Reading a nanobody interface with a DUF2695 protein

The target is a DUF2695 domain-containing protein from Bacteroidota, possibly just one domain of it: MPPKEEKQQRRQLHKERAQKDKMEFLRNLPLAQQTITDLFDNLDSELEFNGCEHDYTLTDRFLALQEIKLTDQMIEWFQDNGGYCDCEILWNIEEKFE

The starting binder is a nanobody of 120 residues: EVQLAESGGGLVEPGGSLRLSCAASGRFPSIHTLGWGRQAPGKQRELVATIYDDGRTDYVDSVKGRFTISRDNAKNTVYLQMNSLKPEDTAVYYCNAVYRDLDGLKRSSWGQGTQVTVSS

Computed backbone of the complex, before any changes:
């Protein structure tokens, strides 16, 4: 196999793996994807003005507007993805939806 | 990069109505989410109404049924129709936008505010 074709094949394999990882992540969401992306917008607005209390106060408030209780299962999912507070949800989790 | 200009505030008697407007300008491809916050003296600013790019809306309980948020995407303008105003609604009202800039970076902007005073 020519070196140029081998390099292109290796790049294609990496893209396919990344696609599969993202699809699996999106299959295992604890909330509708729309609700999660709306949360990111809400946190962007709230954190600029109110700051972070190093807890889930703003997330809990947003979910309550959606008539959703913040459950231990959701908190575990946030923490598994690097979100230990409102600001870390933005910093570490939002990028996984990009 | 997004600049927000509010208008429509003023003095009104209890039970009256006001309509706030906020025009967004600047360099951006689109605005995802628009909203209104308010800040009463000595209190933290609170988001009271939000409208998403698909038209869904959220309101805090204290304004539900009295305030209506709407948007005109062609004009990049958001409105807040405030009915049945109460003295407790007295605050500076700020327009808010969440958008992606031309580099794709997500940003949030707040306007300068417009005073709403509800008094006998």
């Amino acid at each position: 196999m020519p070196p140029k074709e081998e390099k292109q094949q290796r790049r294609q394999l990496h893209k396919e793996r990344a696609q599969k990882d993202k699809m699996e992540f999106l299959r295992n969401l604890p909330l509708a994807q729309q609700t999660i992306t709306d949360l990111f917008d809400n946190l962007d607005s709230e954190l600029e003005f109110n700051g972070c209390e190093h807890d889930y106060t703003l997330t809990d408030r947003f979910l309550a507007l959606q008539e959703i209780k913040l459950t231990d299962q959701m908190i575990e999912w946030f923490q598994d993805n690097g979100g230990y507070c409102d600001c870390e949800i933005l910093w570490n989790i939002e990028e996984k939806f990009e | 990069e997004v600049q927000l200009a509010e208008s429509g505030g003023g003095l009104v008697e209890p039970g009256g109505s006001l309509r706030l407007s906020c025009a967004a300008s600047g360099r951006f491809p689109s605005i995802h989410t628009l909203g209104w916050g308010r800040q009463a003296p000595g209190k933290q600013r609170e988001l009271v109404a939000t409208i998403y790019d698909d038209g869904r809306t959220d309101y805090v309980d204290s304004v539900k049924g009295r305030f209506t948020i709407s948007r005109d995407n062609a004009k990049n303008t958001v409105y807040l129709q405030m009915n049945s105003l109460k003295p407790e609604d007295t605050a500076v009202y700020y327009c808010n936008a969440v958008y992606r800039d031309l580099d794709g970076l997500k940003r949030s902007s707040w306007g300068q505010g417009t005073q709403v005073t509800v008094s006998s």

The site is mostly helical and rich in acids, including the target's Asp38, Asp41, Asp44, Glu46, Glu48 and Glu94, with Glu98 on a loop. Among them lie polar residues such as Gln34, Ser45 and Gln66, and hydrophobic ones such as Phe49, Phe62 and Leu65. The nanobody meets this surface with its variable loops, CDR1, CDR2 and CDR3, and with part of its framework. Numbering runs sequentially along each chain and follows no antibody scheme.

Every structure and every verdict on binding here comes from computation, and none from measurement. Each variant is built on the best design so far, the incumbent, and compared with it.

Is H32R+T33I+D53S+D58N worth making in the binder? Not for binding, where little change is expected. In CDR1, His32 only grazes the target's Asp41, whereas Arg32 packs against it and forms a salt bridge. Next door, Ile33 keeps the packing of Thr33 on Asp41 but has no hydroxyl to continue the hydrogen bond. In CDR2, position 53 makes no steady contact either way, and Asn58 hydrogen-bonds to the target's Gln66 just as Asp58 does. Gains and losses may cancel, and the starting design remains the incumbent.

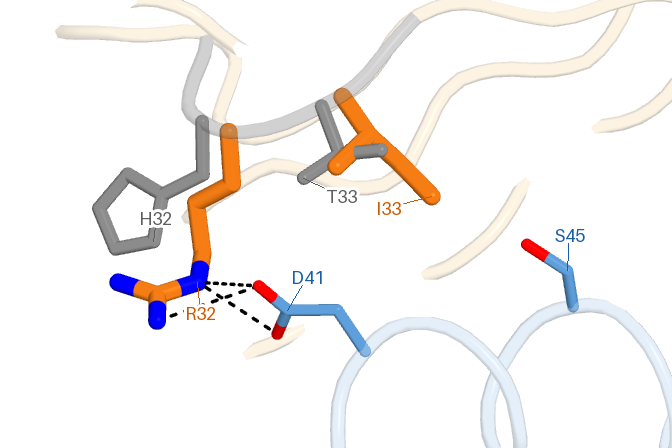
T33I and H32R are shown near the target's Asp41 and Ser45, with old side chains in gray, new ones in orange and target residues in blue. In every panel, a dashed line is a polar contact in that particular model; a bond that most other predictions lack is treated as absent in the text.

How does predicted affinity change with D58V+V98P+R100E+K106R? It falls steeply. In the incumbent, Asp58 bonds to the target's Gln66, while in CDR3 Val98 rests on the target's Asp41, Arg100 pairs with Glu98, and Lys106 pairs with Asp41, Asp44 and Glu94. The variant cannot be placed reliably, so its contacts are unknown. Glutamate at 100 could be repelled by the acids, and proline could distort the loop, but no single substitution can be blamed.

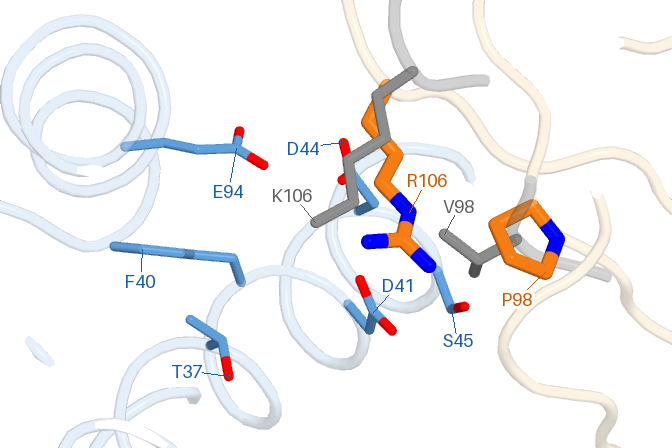
K106R and V98P are laid onto the incumbent's pose, near the target's Asp41, Asp44 and Glu94.

Does R100N+S108N give the target a stronger partner than the incumbent? No, the prediction is a weaker one. Asparagine at binder position 100 lacks the charge that pairs with the target's Glu98. Ser108, also in CDR3, lies against the target's Asp44 and hydrogen-bonds to Glu48, and a larger amide may fit there less well. With no trustworthy pose for the variant, both explanations remain inferences.

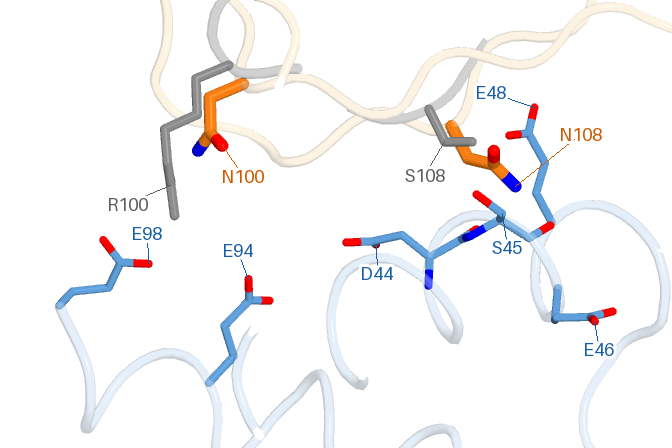
S108N and R100N are overlaid on the incumbent's pose, with the target's Asp44, Glu48, Glu94 and Glu98.

In which direction does R100K alone shift affinity? Downward, and the predicted drop is large. Lysine keeps the positive charge that Arg100 offers the target's Glu98, yet no dependable pose emerges. Charge alone therefore seems insufficient. Arginine's longer reach or its flat guanidinium group may matter, though there are no new contacts to confirm this. Arg100 stays.

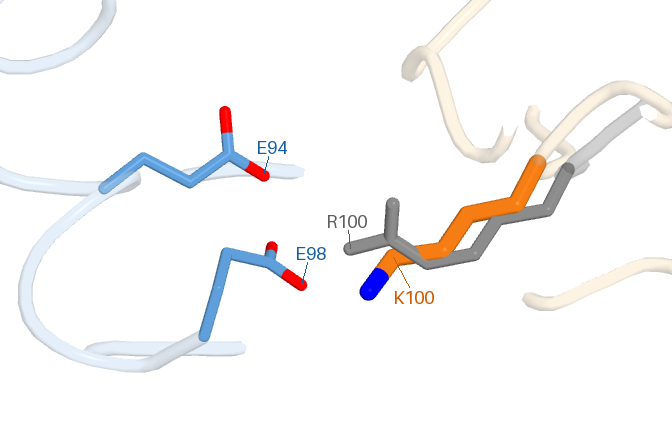
R100K is placed on the incumbent's pose beside the target's Glu94 and Glu98.

Is there anything to gain from T33M? Probably not, as predicted binding stays about the same. The binder's Met33 packs against the target's Asp41 without the hydrogen bond that threonine makes. Elsewhere, Val98 picks up the target's Ser45 and Ser108 eases off Asp44. As with isoleucine earlier, that hydrogen bond appears dispensable when the packing survives. The incumbent is unchanged.

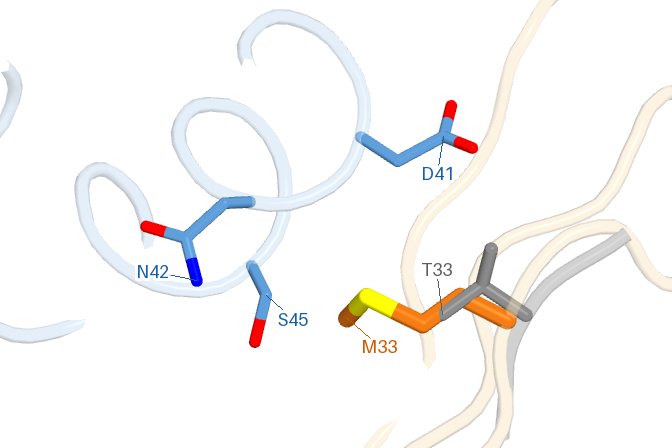
T33M is shown with the target's Asp41, Asn42 and Ser45.

What happens to predicted affinity with D58I? It rises sharply. Asp58 in CDR2 offers only a hydrogen bond to the target's Gln66, whereas Ile58 packs against Phe62, Leu65 and Gln66. The binder's His32 also gains a hydrogen bond to the target's Asp41. The likely lesson is that this corner of an acidic site is hydrophobic, and a branched hydrocarbon can cover it without the cost of stripping water from a carboxylate. This variant becomes the incumbent.

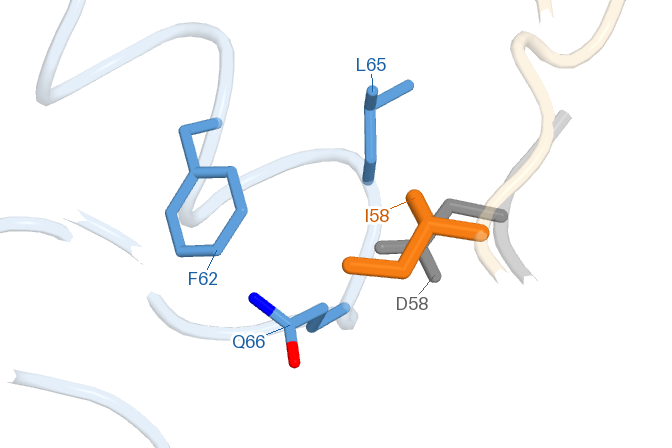
D58I is shown with the target's Phe62, Leu65 and Gln66.

Would D54H+R56H make a stronger partner than this new incumbent? Yes, a stronger one is predicted. The binder's Asp54 hardly reaches the target's Gln34, but His54 packs against and hydrogen-bonds to both Gln34 and Asp38. Position 56 gives up arginine's packing on Gln34 and its salt bridge with Asp38, and His56 bonds to the target's Gln66 instead. The bond from His32 to the target's Asp41 disappears. Trading an acid near Asp38 for a hydrogen-bonding ring plausibly outweighs these losses, although the credit belongs to the pair. Both substitutions are carried forward.

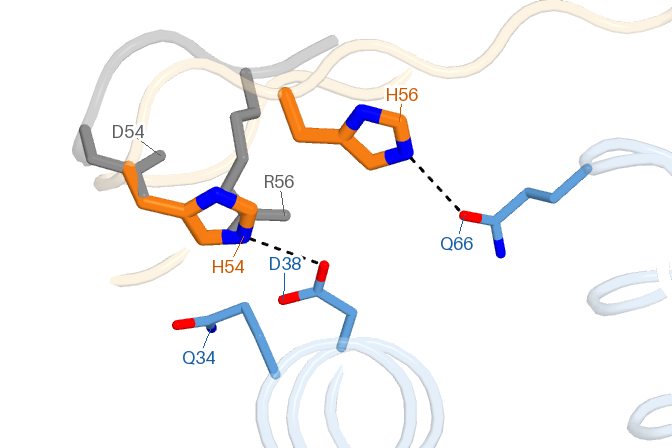
D54H and R56H appear alongside the target's Gln34, Asp38 and Gln66.

Which way does S108K move affinity? Far downward, by prediction. The binder's Lys108 packs against the target's Asp44 and Glu48 and even forms a salt bridge with Asp44. However, serine's hydrogen bond to Glu48 is gone, and the framework's Trp110 loses its packing on the target's Ser45. A long side chain may crowd this part of the interface, so a new charge pair is no guarantee of a gain. The variant is set aside.

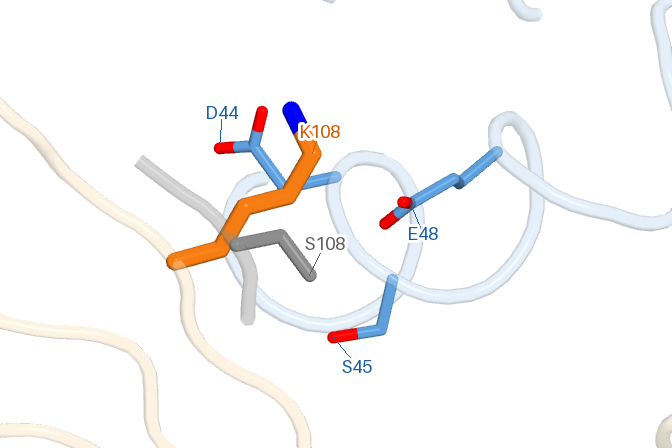
S108K is shown with the target's Asp44, Ser45 and Glu48.

Is Y52F worth adopting? Not for binding on its own, since no real change is expected. Either ring at this CDR2 position lies against the target's Asp38, which suggests that the tyrosine hydroxyl contributes little. The binder's Ile58 loses touch with the target's Leu65 at no evident cost. The incumbent stands.

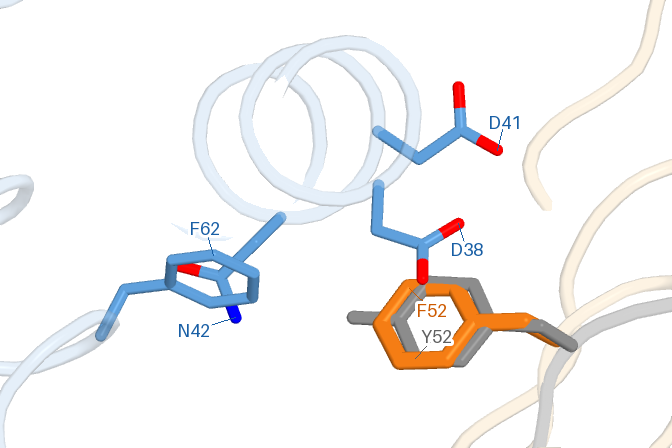
Y52F is shown among the target's Asp38, Asp41, Asn42 and Phe62.

How does predicted affinity respond to H32N+L34S+Y52F+S108P? It rises. Phe52 now packs against the target's Phe62 as well as Asp38. In CDR1, Asn32 only brushes the target's Asp41, as histidine does, and position 34 has no steady contact before or after. Pro108 merely skims the target's Asp44 and Glu48, giving up serine's packing and hydrogen bond. Ile58 loses the target's Leu65, and Arg100 loses a salt bridge that it makes with Glu94 in the incumbent.

The contacts explain this only in part. The new aromatic packing may help, and proline may stiffen CDR3, but Y52F alone is neutral and none of the others is tested singly. All four substitutions enter the new incumbent.

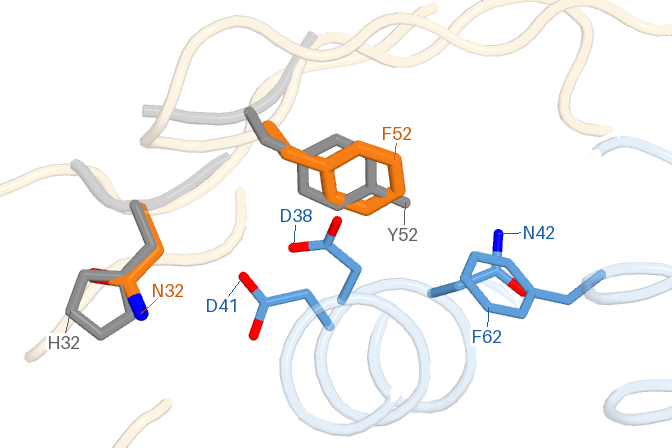
Y52F and H32N are shown with the target's Asp38, Asp41, Asn42 and Phe62.

Does K106N offer the target a stronger partner? No, the modelled partner is an equivalent one. Lys106 forms salt bridges with the target's Asp41, Asp44 and Glu94, while Asn106 has just a hydrogen bond to Glu94. Even the bridge from the binder's Arg100 to Glu98 vanishes. Such charge pairs may earn little more than they cost in lost hydration, and the apparent need for Arg100 may go beyond its bridge. Lys106 is retained.

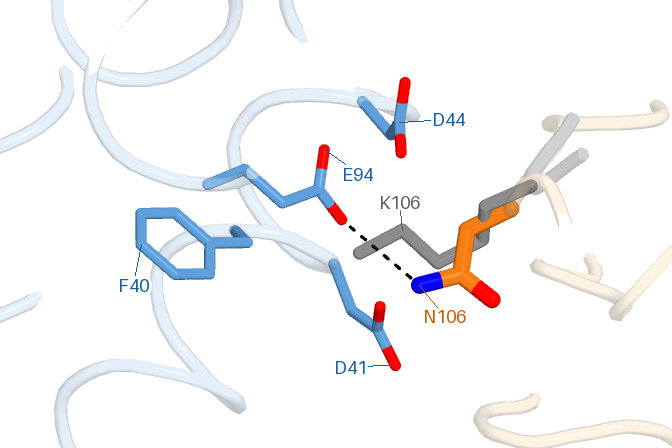
K106N is shown with the target's Phe40, Asp41, Asp44 and Glu94.

Does D53S push affinity up or down? Neither, as it is predicted to be about the same. The binder's Asp53 sits close to the like charge of the target's Asp38. Serine removes that charge and makes only glancing contact with the target's Gln34. The repulsion is presumably mild, and the incumbent keeps Asp53.

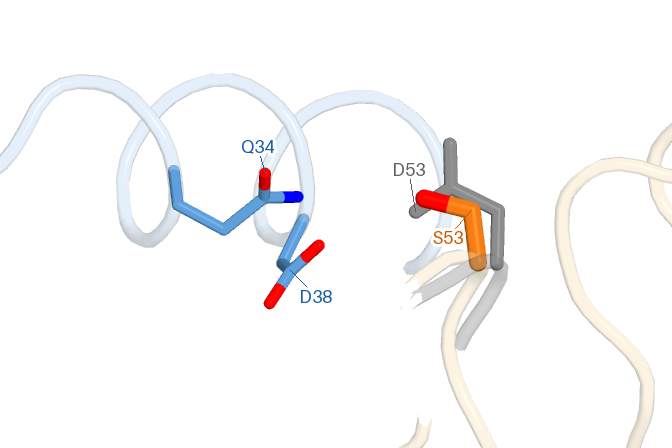
D53S is shown beside the target's Gln34 and Asp38.

Would H54K be worthwhile? Not for binding, which is expected to hold level. Lys54 still packs against the target's Gln34 but loses histidine's hydrogen bonds and its packing on Asp38. Meanwhile Phe52 gains the target's Asn42, and Trp110 loses Glu48. A positive charge near an acidic surface may compensate, though no salt bridge appears. His54 stays.

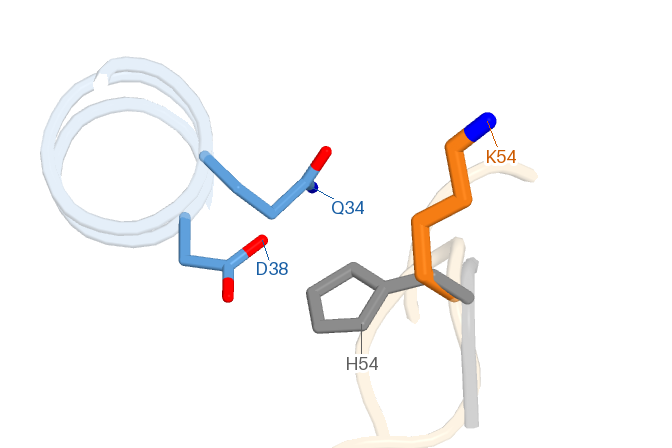
H54K is shown with the target's Gln34 and Asp38.

What does F52N+I58W do to predicted affinity? It lowers it greatly. In the incumbent, Phe52 and Ile58 both lean on the target's Phe62, with Phe52 also against Asp38 and Ile58 against Gln66. The variant has no reliable pose. Asparagine removes an aromatic face and tryptophan may be too bulky for the space isoleucine fills, so either or both could spoil this patch. Neither is kept.

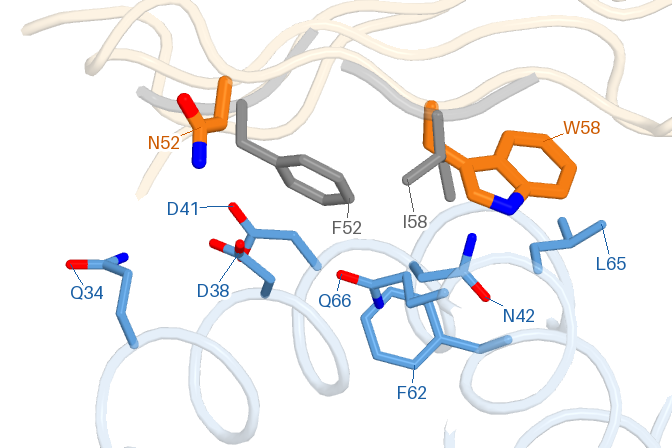
I58W and F52N are laid onto the incumbent's pose, near the target's Asp38, Phe62, Leu65 and Gln66.

Could F52T+D53L+V98I+K106N give the target a stronger partner? No, a much weaker one is predicted, and its position on the target is uncertain. K106N alone is neutral, and binder position 53 tolerates serine, though leucine may behave differently. Suspicion falls more on removing the Phe52 ring from the target's Asp38 and Phe62, or on enlarging Val98 where it meets Asp41 and Asp44. These effects cannot be separated, and the incumbent stands.

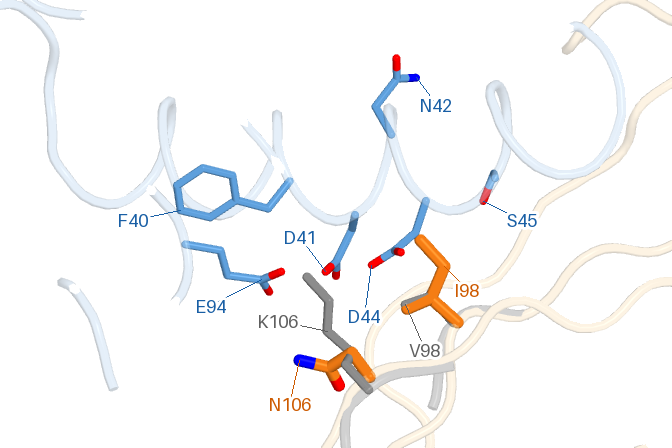
K106N and V98I are overlaid on the incumbent's pose, with the target's Asp41, Asp44, Ser45 and Glu94.

In which direction does T33N+H54T take affinity? Downward, by a wide predicted margin. Asn33 replaces threonine's packing and hydrogen bond on the target's Asp41 with faint contacts to Asp41, Asn42 and Ser45. Thr54 keeps only the packing on the target's Gln34. The binder's Val60 gains the target's Leu65, but Phe52 leaves Phe62 and Trp110 leaves Glu48. Since positions 33 and 54 each shed hydrogen bonds harmlessly in other variants, the wider loss of packing is the likelier cause. The variant is dropped.

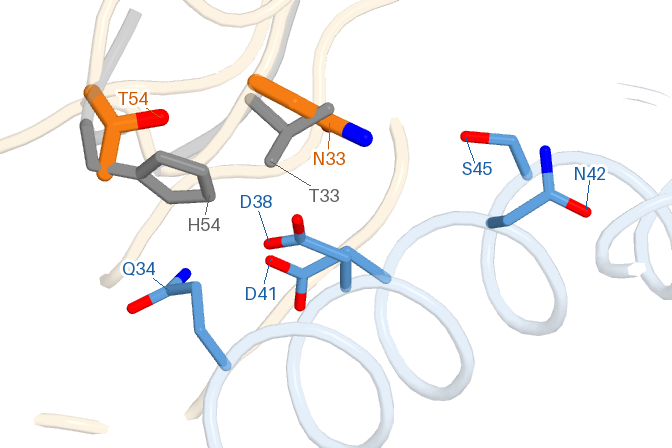
H54T and T33N are shown with the target's Gln34, Asp38, Asp41, Asn42 and Ser45.

The best design overall carries H32N+L34S+Y52F+D54H+R56H+D58I+S108P. Its interface is modelled with confidence, and its predicted binding is far better than that of the start.

Its sequence is: EVQLAESGGGLVEPGGSLRLSCAASGRFPSINTSGWGRQAPGKQRELVATIFDHGHTIYVDSVKGRFTISRDNAKNTVYLQMNSLKPEDTAVYYCNAVYRDLDGLKRPSWGQGTQVTVSS

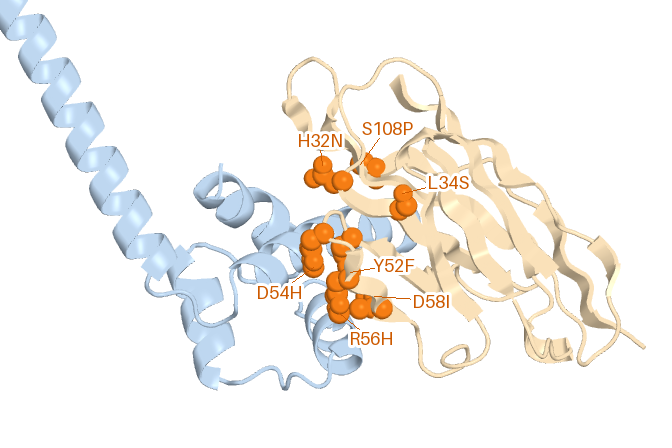
The whole final complex is shown with the target in pale blue, the binder in pale orange and the side chains that differ from the start as orange spheres.

What, then, does this target want from a binder? The predictions favor hydrophobic cover for the target's Phe62, from a branched aliphatic side chain at binder position 58 and an aromatic ring at 52. Isoleucine at 58 is the clearest single gain. They also favor histidines at 54 and 56, taken together, which hydrogen-bond to the target's Gln34, Asp38 and Gln66, although lysine does about as well at 54.

Along the acidic stretch, the predictions favor a residue at 33 that packs against the target's Asp41, such as threonine or methionine, and arginine specifically at 100. Position 106 accepts lysine or asparagine, and 108 appears to suit a compact residue, either serine or, with its accompanying substitutions, proline. Val98 is replaced only in combinations that fare badly, so keeping it is the cautious choice. The binder's Arg45, Leu47, Asn96 and Trp110 hold the target's stretch from Ser45 to Asn50, but no variant tests them.

The predictions disfavor lysine at 100 or 108, the combinations that remove the ring at 52, and asparagine at 33 paired with threonine at 54. Acidic as this target is, they reward well-fitted packing more consistently than added salt bridges.